Q: How does a small protein grip a helical surface where aromatic side chains lie among charged ones? It has to cover the greasy parts without stranding a charge away from water. The target is a transglycosylase SLT domain-containing protein from the Telluria group.

Target: MPRQCFDDAGKRFVLPRPDILRALAQQESSGACIARHPVNSNGTYDIGCMGINSSWLPTLHRQFGITEQDLLEPCTNVHVGAWIFAKNLRRFGDTWQAVGAYNAASESKRMEYAWKIYRHLNAAR

Starting minibinder: NELDEEIKDLEKQIEEAEKENDSSFSGGSGDPIKKLKKILSDDKASDKIAFKAIKLLIRLKAFKKKMKKKRQ

A: All structures and binding changes here come from computation, with nothing measured in the lab. At the start, the binder's fourth helix lays Phe51 against target Phe13, Phe64, Ile66, His79, Val80 and Trp83. The preceding loop offers backbone hydrogen bonds to target Arg12, which also forms a salt bridge with binder Asp47. Each design is compared with the baseline, the best design so far.

Q: Is S41L worth synthesizing if I want tighter predicted binding?

A: Likely yes; predicted binding improves. Binder Ser41, in the third helix, has no steady contact, whereas leucine rests against target Lys11 and Arg12, probably covering their hydrocarbon stems. Binder Lys37 also gains a salt bridge to target Asp8, though some packing on target Trp83 and Thr76 is lost. This becomes the baseline.

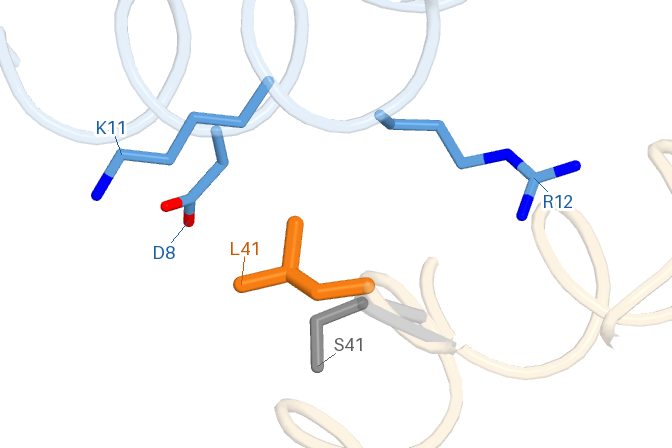
S41L beside target Asp8, Lys11 and Arg12, with the old side chain gray, the new one orange and target residues blue. Each close-up shows one of several predicted models, with close polar atoms joined by dashes; some don't hold up in repeat predictions, and the text doesn't count them.

Q: Is binding gained or reduced with A45E?

A: Reduced, the prediction says. Either residue at this loop position bonds to target Arg12 through its backbone, but glutamate adds no salt bridge. Binder Leu40 and Leu41 both slip off Arg12, which their new contacts elsewhere apparently cannot offset. Alanine stays.

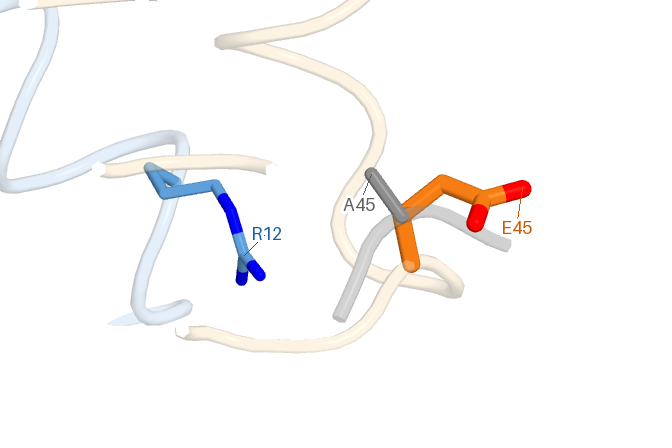
A45E beside target Arg12.

Q: In your opinion, does A50I+F51Y+I54A push affinity up or down?

A: Far down, as modelled, with no reliable placement of the binder. These fourth-helix replacements add bulk beside target Arg12, bring a hydroxyl into the aromatic patch and shrink the side chain on target His79. Any could be responsible, and none is kept.

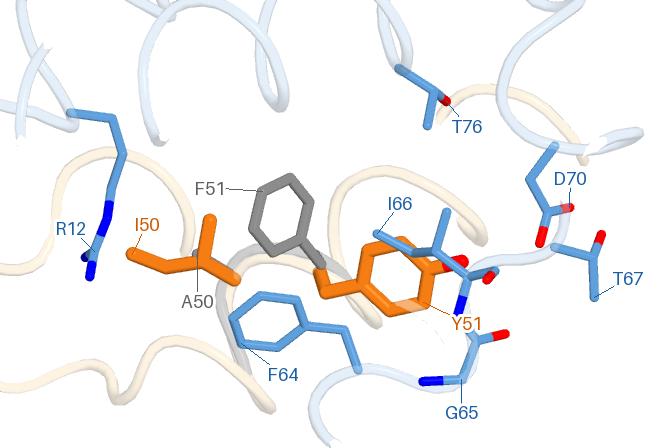
F51Y and A50I overlaid on the baseline pose, near target Arg12, Phe64 and Ile66.

Q: After K37I+L41K+D42E, how well does the binder bind?

A: Much less well, by prediction, and its position becomes uncertain. The design removes the lysine that pairs with target Asp8, puts a positive charge beside target Lys11 and Arg12, and lengthens a loop residue whose backbone binds Arg12. Poor charge matching is a plausible cause, but the effects cannot be separated.

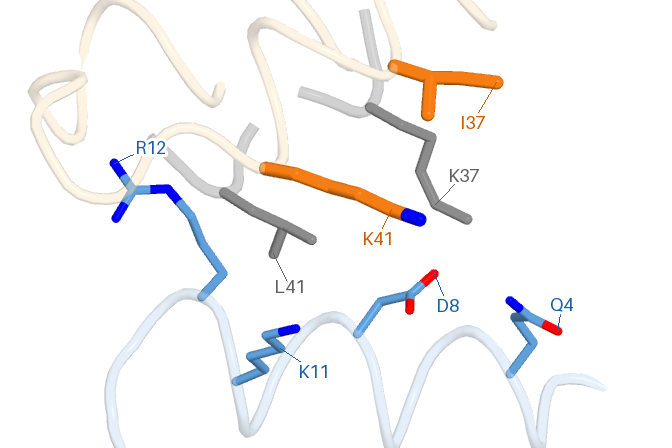
L41K and K37I near target Gln4, Asp8, Lys11 and Arg12.

Q: Would L40V+L41M+S46I be worth making for a tighter predicted grip?

A: No, it is predicted to bind far worse. Both binder leucines that cover target Arg12 change shape, and loop residue Ser46, which only grazes it, becomes bulky. No dependable complex emerges, suggesting that hydrophobicity alone is not enough here.

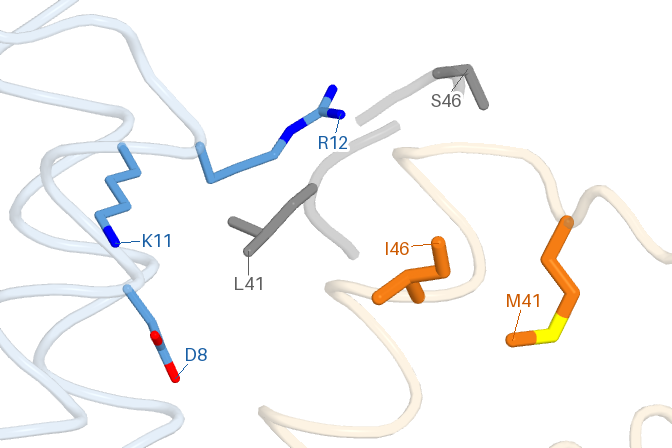
L41M and S46I overlaid on the baseline pose, near target Asp8, Lys11 and Arg12.

Q: Does L40Y gain or lose binding?

A: Neither; predicted binding is about unchanged. Like leucine, tyrosine at this third-helix position leans on target Arg12. It adds a backbone hydrogen bond there, and both packs against and hydrogen-bonds to target Asp8. The extra contacts bring no evident benefit, so Leu40 stays.

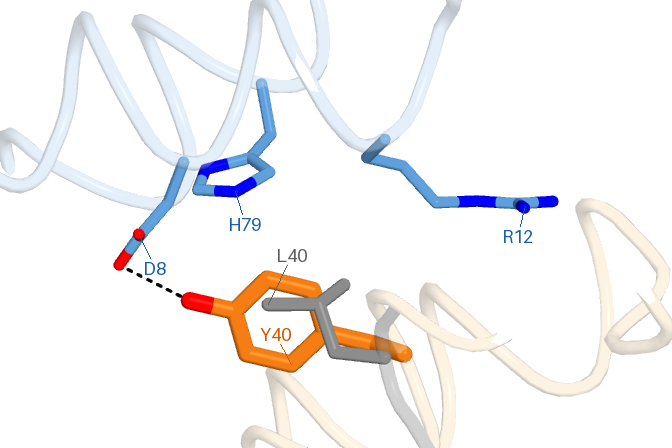
L40Y among target Asp8, Arg12 and His79.

Q: Which way do you think L40E+D47Q+I54Y moves affinity?

A: Sharply down in the prediction, which finds no convincing arrangement. Binder Asp47 normally pairs with target Arg12 and hydrogen-bonds to target Trp83, and glutamine lacks its charge. The other replacements put a charge in place of leucine on Arg12 and a large ring beside target His79. The blame cannot be divided, and the baseline stands.

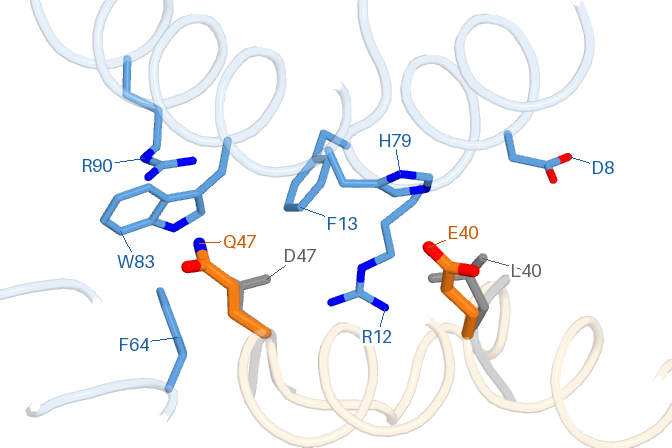
D47Q and L40E overlaid on the baseline pose, near target Asp8, Arg12, Phe64 and Trp83.

Q: How well does it bind after A50L?

A: It is expected to bind less well than before. Binder Ala50 touches target Arg12 from the fourth helix, and with leucine the binder has no trustworthy position. There may be room for little more than a methyl group, so alanine remains.

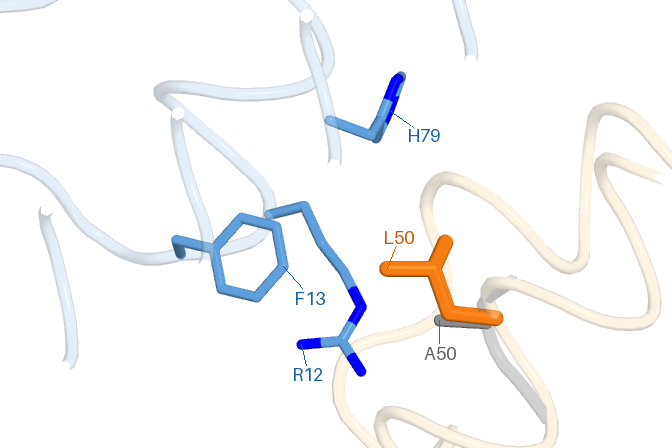
A50L near target Arg12, Phe13 and His79.

Q: If tighter predicted binding is the goal, should I synthesize I54V?

A: Likely yes; it is expected to bind better. Isoleucine and valine both sit against target His79, so the contacts do not explain the gain. Being one carbon smaller, valine may let the fourth helix settle more comfortably. Val54 joins the baseline.

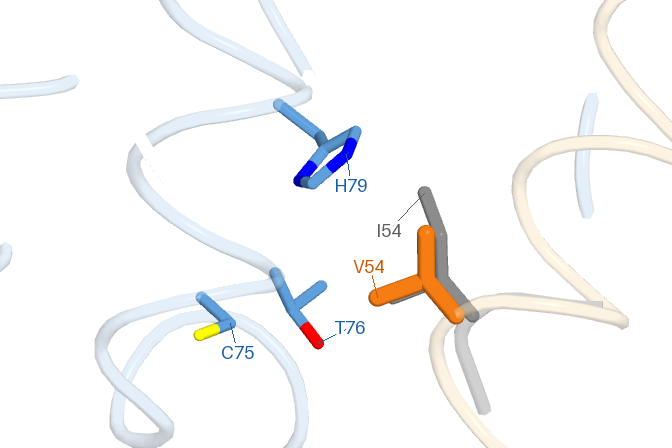
I54V beside target Cys75, Thr76 and His79.

Q: With Val54 present, is binding gained or reduced by L40Y?

A: Greatly reduced, by prediction. Tyrosine again reaches target Asp8 and keeps the backbone bond to target Arg12, but this time it loses the packing on Arg12 that leucine supplies. That may be the cost, and it suggests that tolerance of a replacement depends on the rest of the binder. Leucine stays.

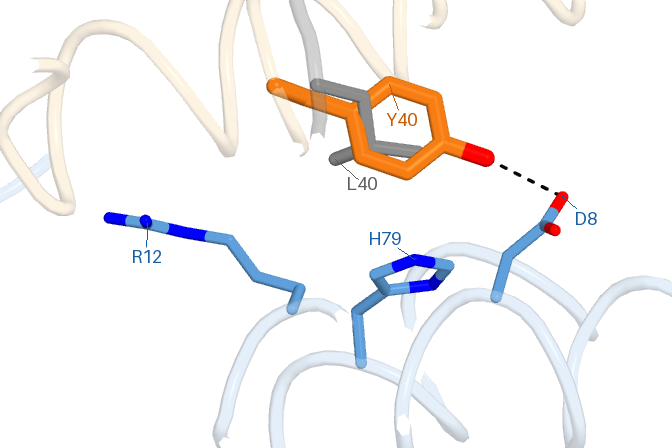
L40Y in the Val54 binder, near target Asp8, Arg12 and His79.

Q: I'd welcome your view on whether L40I raises or lowers affinity.

A: It lowers predicted affinity a great deal. Leucine packs and backbone-bonds against target Arg12, while isoleucine merely brushes Arg12 and His79. The bridge from binder Lys37 to target Asp8 also disappears. Branching nearer the backbone seems to give the wrong shape, so the baseline holds.

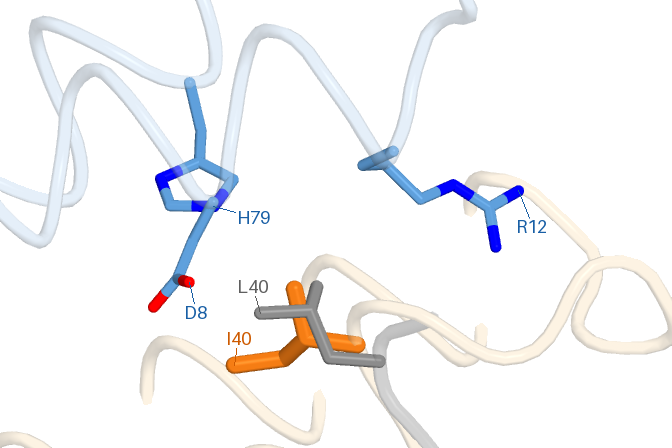
L40I near target Asp8, Arg12 and His79.

Q: After I33K+K55R+I58G, how well does it bind?

A: Better than before, as modelled. In the fourth helix, Arg55 keeps lysine's salt bridge to target Asp70, hydrogen-bonds to the backbone of target Phe64 and Gly65, and lies against target Ile66, Asp70 and Thr76. Gly58 gives up most contact with target Glu73, and binder position 33 makes no steady contact either way. Binder Val54 also reaches target Cys75. Arginine's broad, hydrogen-bonding head is an appealing explanation, but it is not isolated. All three enter the baseline.

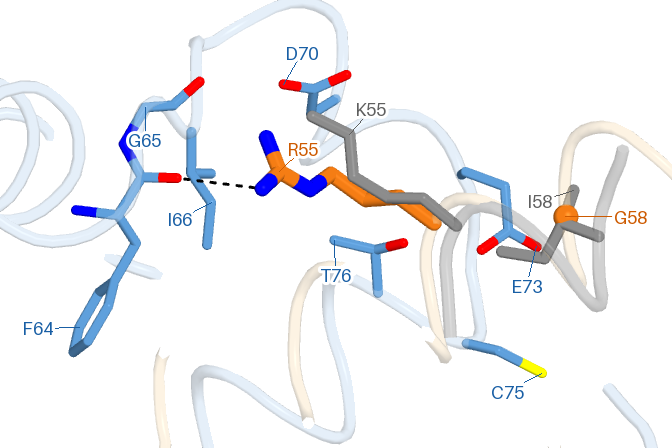
K55R and I58G near target Phe64, Gly65, Ile66, Asp70 and Glu73.

Q: Does L10I+D31K+A62K merit synthesis for tighter predicted binding?

A: Probably not; predicted binding looks unchanged. These residues, in the binder's first, third and fourth helices, make no lasting target contact before or after. They are not adopted.

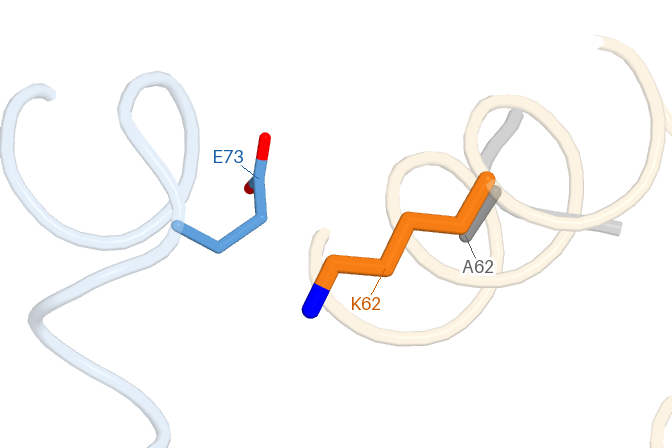
A62K near target Glu73.

Q: Is binding gained or reduced with D31K+D42N+L57K?

A: Heavily reduced in the model, with no credible binding position. Of the original residues, only Asp42 contacts the target, through its backbone at Arg12. Losing its charge might unsettle the loop, or lysine at 57 might disturb the binder's own packing. Neither idea is tested alone, and the baseline stays.

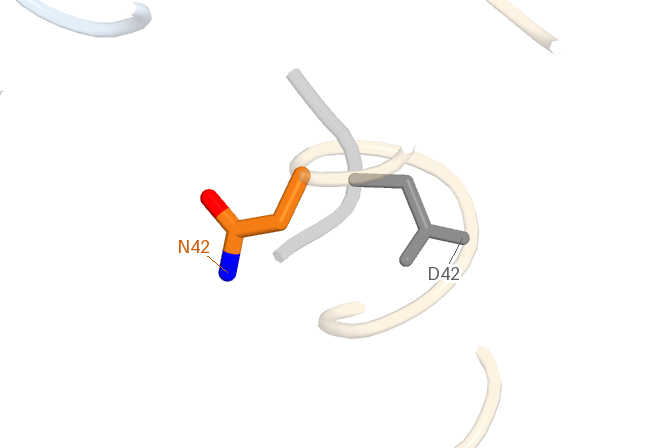
D42N overlaid on the baseline pose, with no target residue close enough to draw.

Q: Would you say R71M pushes affinity up or down?

A: Neither direction, the prediction suggests. Near the end of the binder's fourth helix, neither arginine nor methionine holds a contact with the target. Arg71 remains.

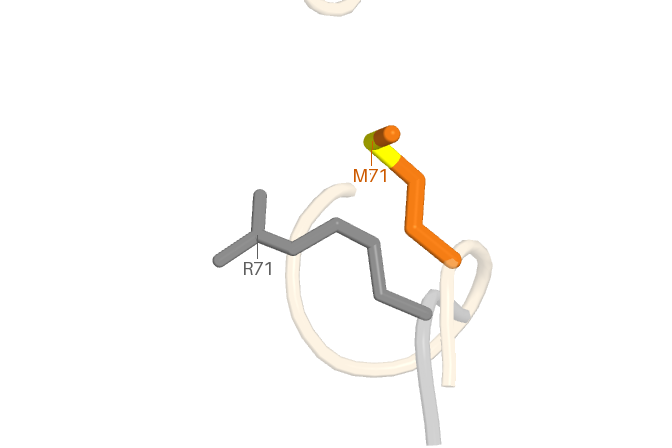
R71M, with no target residue close enough to draw.

Q: How well does it bind after L40I+L41R+S46F?

A: Far less well in the prediction, with no reliable complex. Isoleucine at 40 already fares badly alone. Here it comes with a positive charge beside target Lys11 and Arg12, where Leu41 packs, and a bulky ring in the loop by Arg12. Each could contribute, and none is kept.

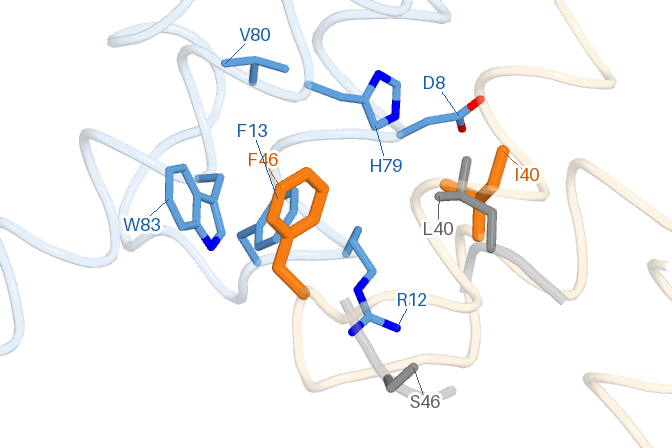
S46F and L40I overlaid on the baseline pose, near target Arg12, Phe13, His79 and Trp83.

Q: Is A50V worth synthesizing for a gain in predicted binding?

A: No, it is predicted to bind worse. Valine still touches target Arg12, as alanine does, but binder Leu40 shifts from Arg12 to target Asp8. Together with the leucine result at 50, this suggests crowding. Ala50 stays.

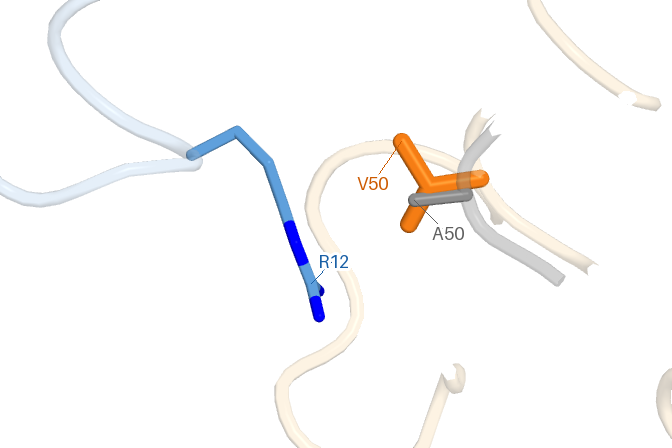
A50V beside target Arg12.

Q: Does N21E+D31K+D43P bring a gain or a reduction?

A: A predicted gain. None of these binder positions steadily touches the target before or after, so contacts offer no explanation. Proline might stiffen the loop that meets target Arg12, but loop residue Glu21 and helical Lys31 arrive with it, so none earns individual credit. All three join the baseline.

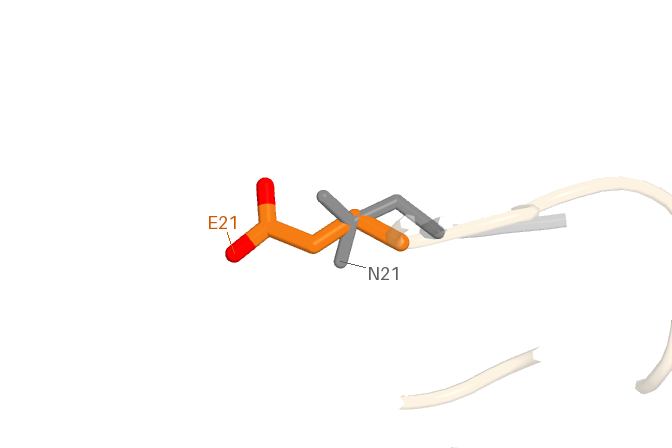
N21E, with no target residue close enough to draw.

Q: What is your opinion of G30T: affinity up or down?

A: Neither, it seems from the prediction. This third-helix position has no stable target contact as glycine or threonine, and glycine is retained.

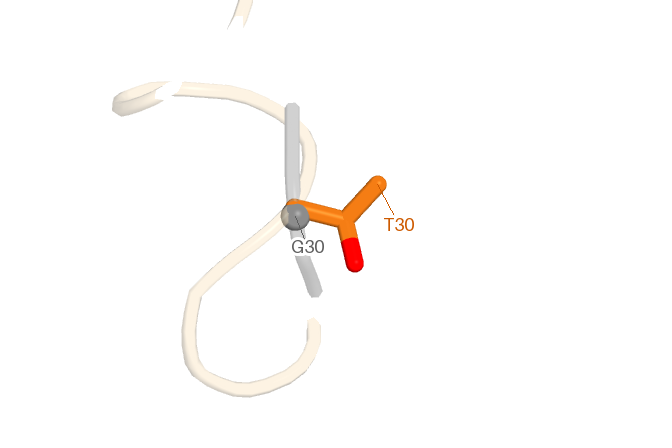
G30T, with no target residue close enough to draw.

Q: Which design is best overall?

A: The one carrying N21E+D31K+I33K+S41L+D43P+I54V+K55R+I58G. It is predicted to bind far better than the start, with a confidently modelled interface.

Final binder: NELDEEIKDLEKQIEEAEKEEDSSFSGGSGKPKKKLKKILLDPKASDKIAFKAVRLLGRLKAFKKKMKKKRQ

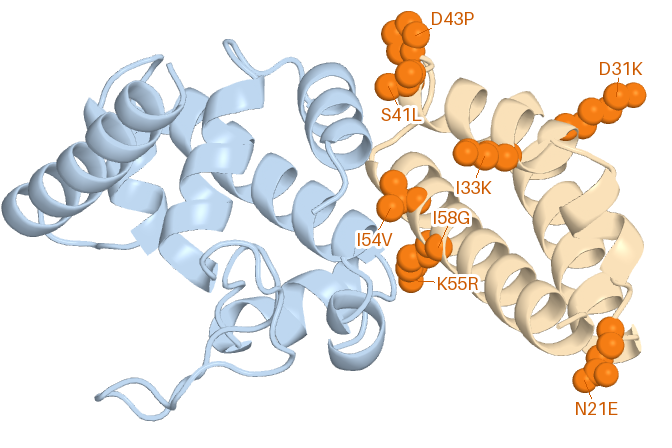
The final complex, with the target pale blue, the binder pale orange and side chains that differ from the start as orange spheres.

Q: What does this target want from a binder?

A: The predictions favor a close-fitting surround for target Arg12: leucines at binder positions 40 and 41, a small alanine at 50, a negative charge at 47, and backbone hydrogen bonds from 40, 42 and 45. Binder Lys37 pairs with target Asp8 alongside.

On the hydrophobic patch, the best model keeps binder Phe51 among the target's aromatic residues, with a compact valine at 54 against target His79. Binder Arg55 joins target Asp70 and the nearby backbone. The preferences at 37, 47, 51 and 55 are less certain, since those positions change only in groups.

The predictions argue against extra bulk at 50, isoleucine or tyrosine at 40, and glutamate at 45. Designs with a positive charge at 41 also fare badly, though always with other replacements. Above all, the predictions discourage trading leucine packing on target Arg12 for contacts elsewhere.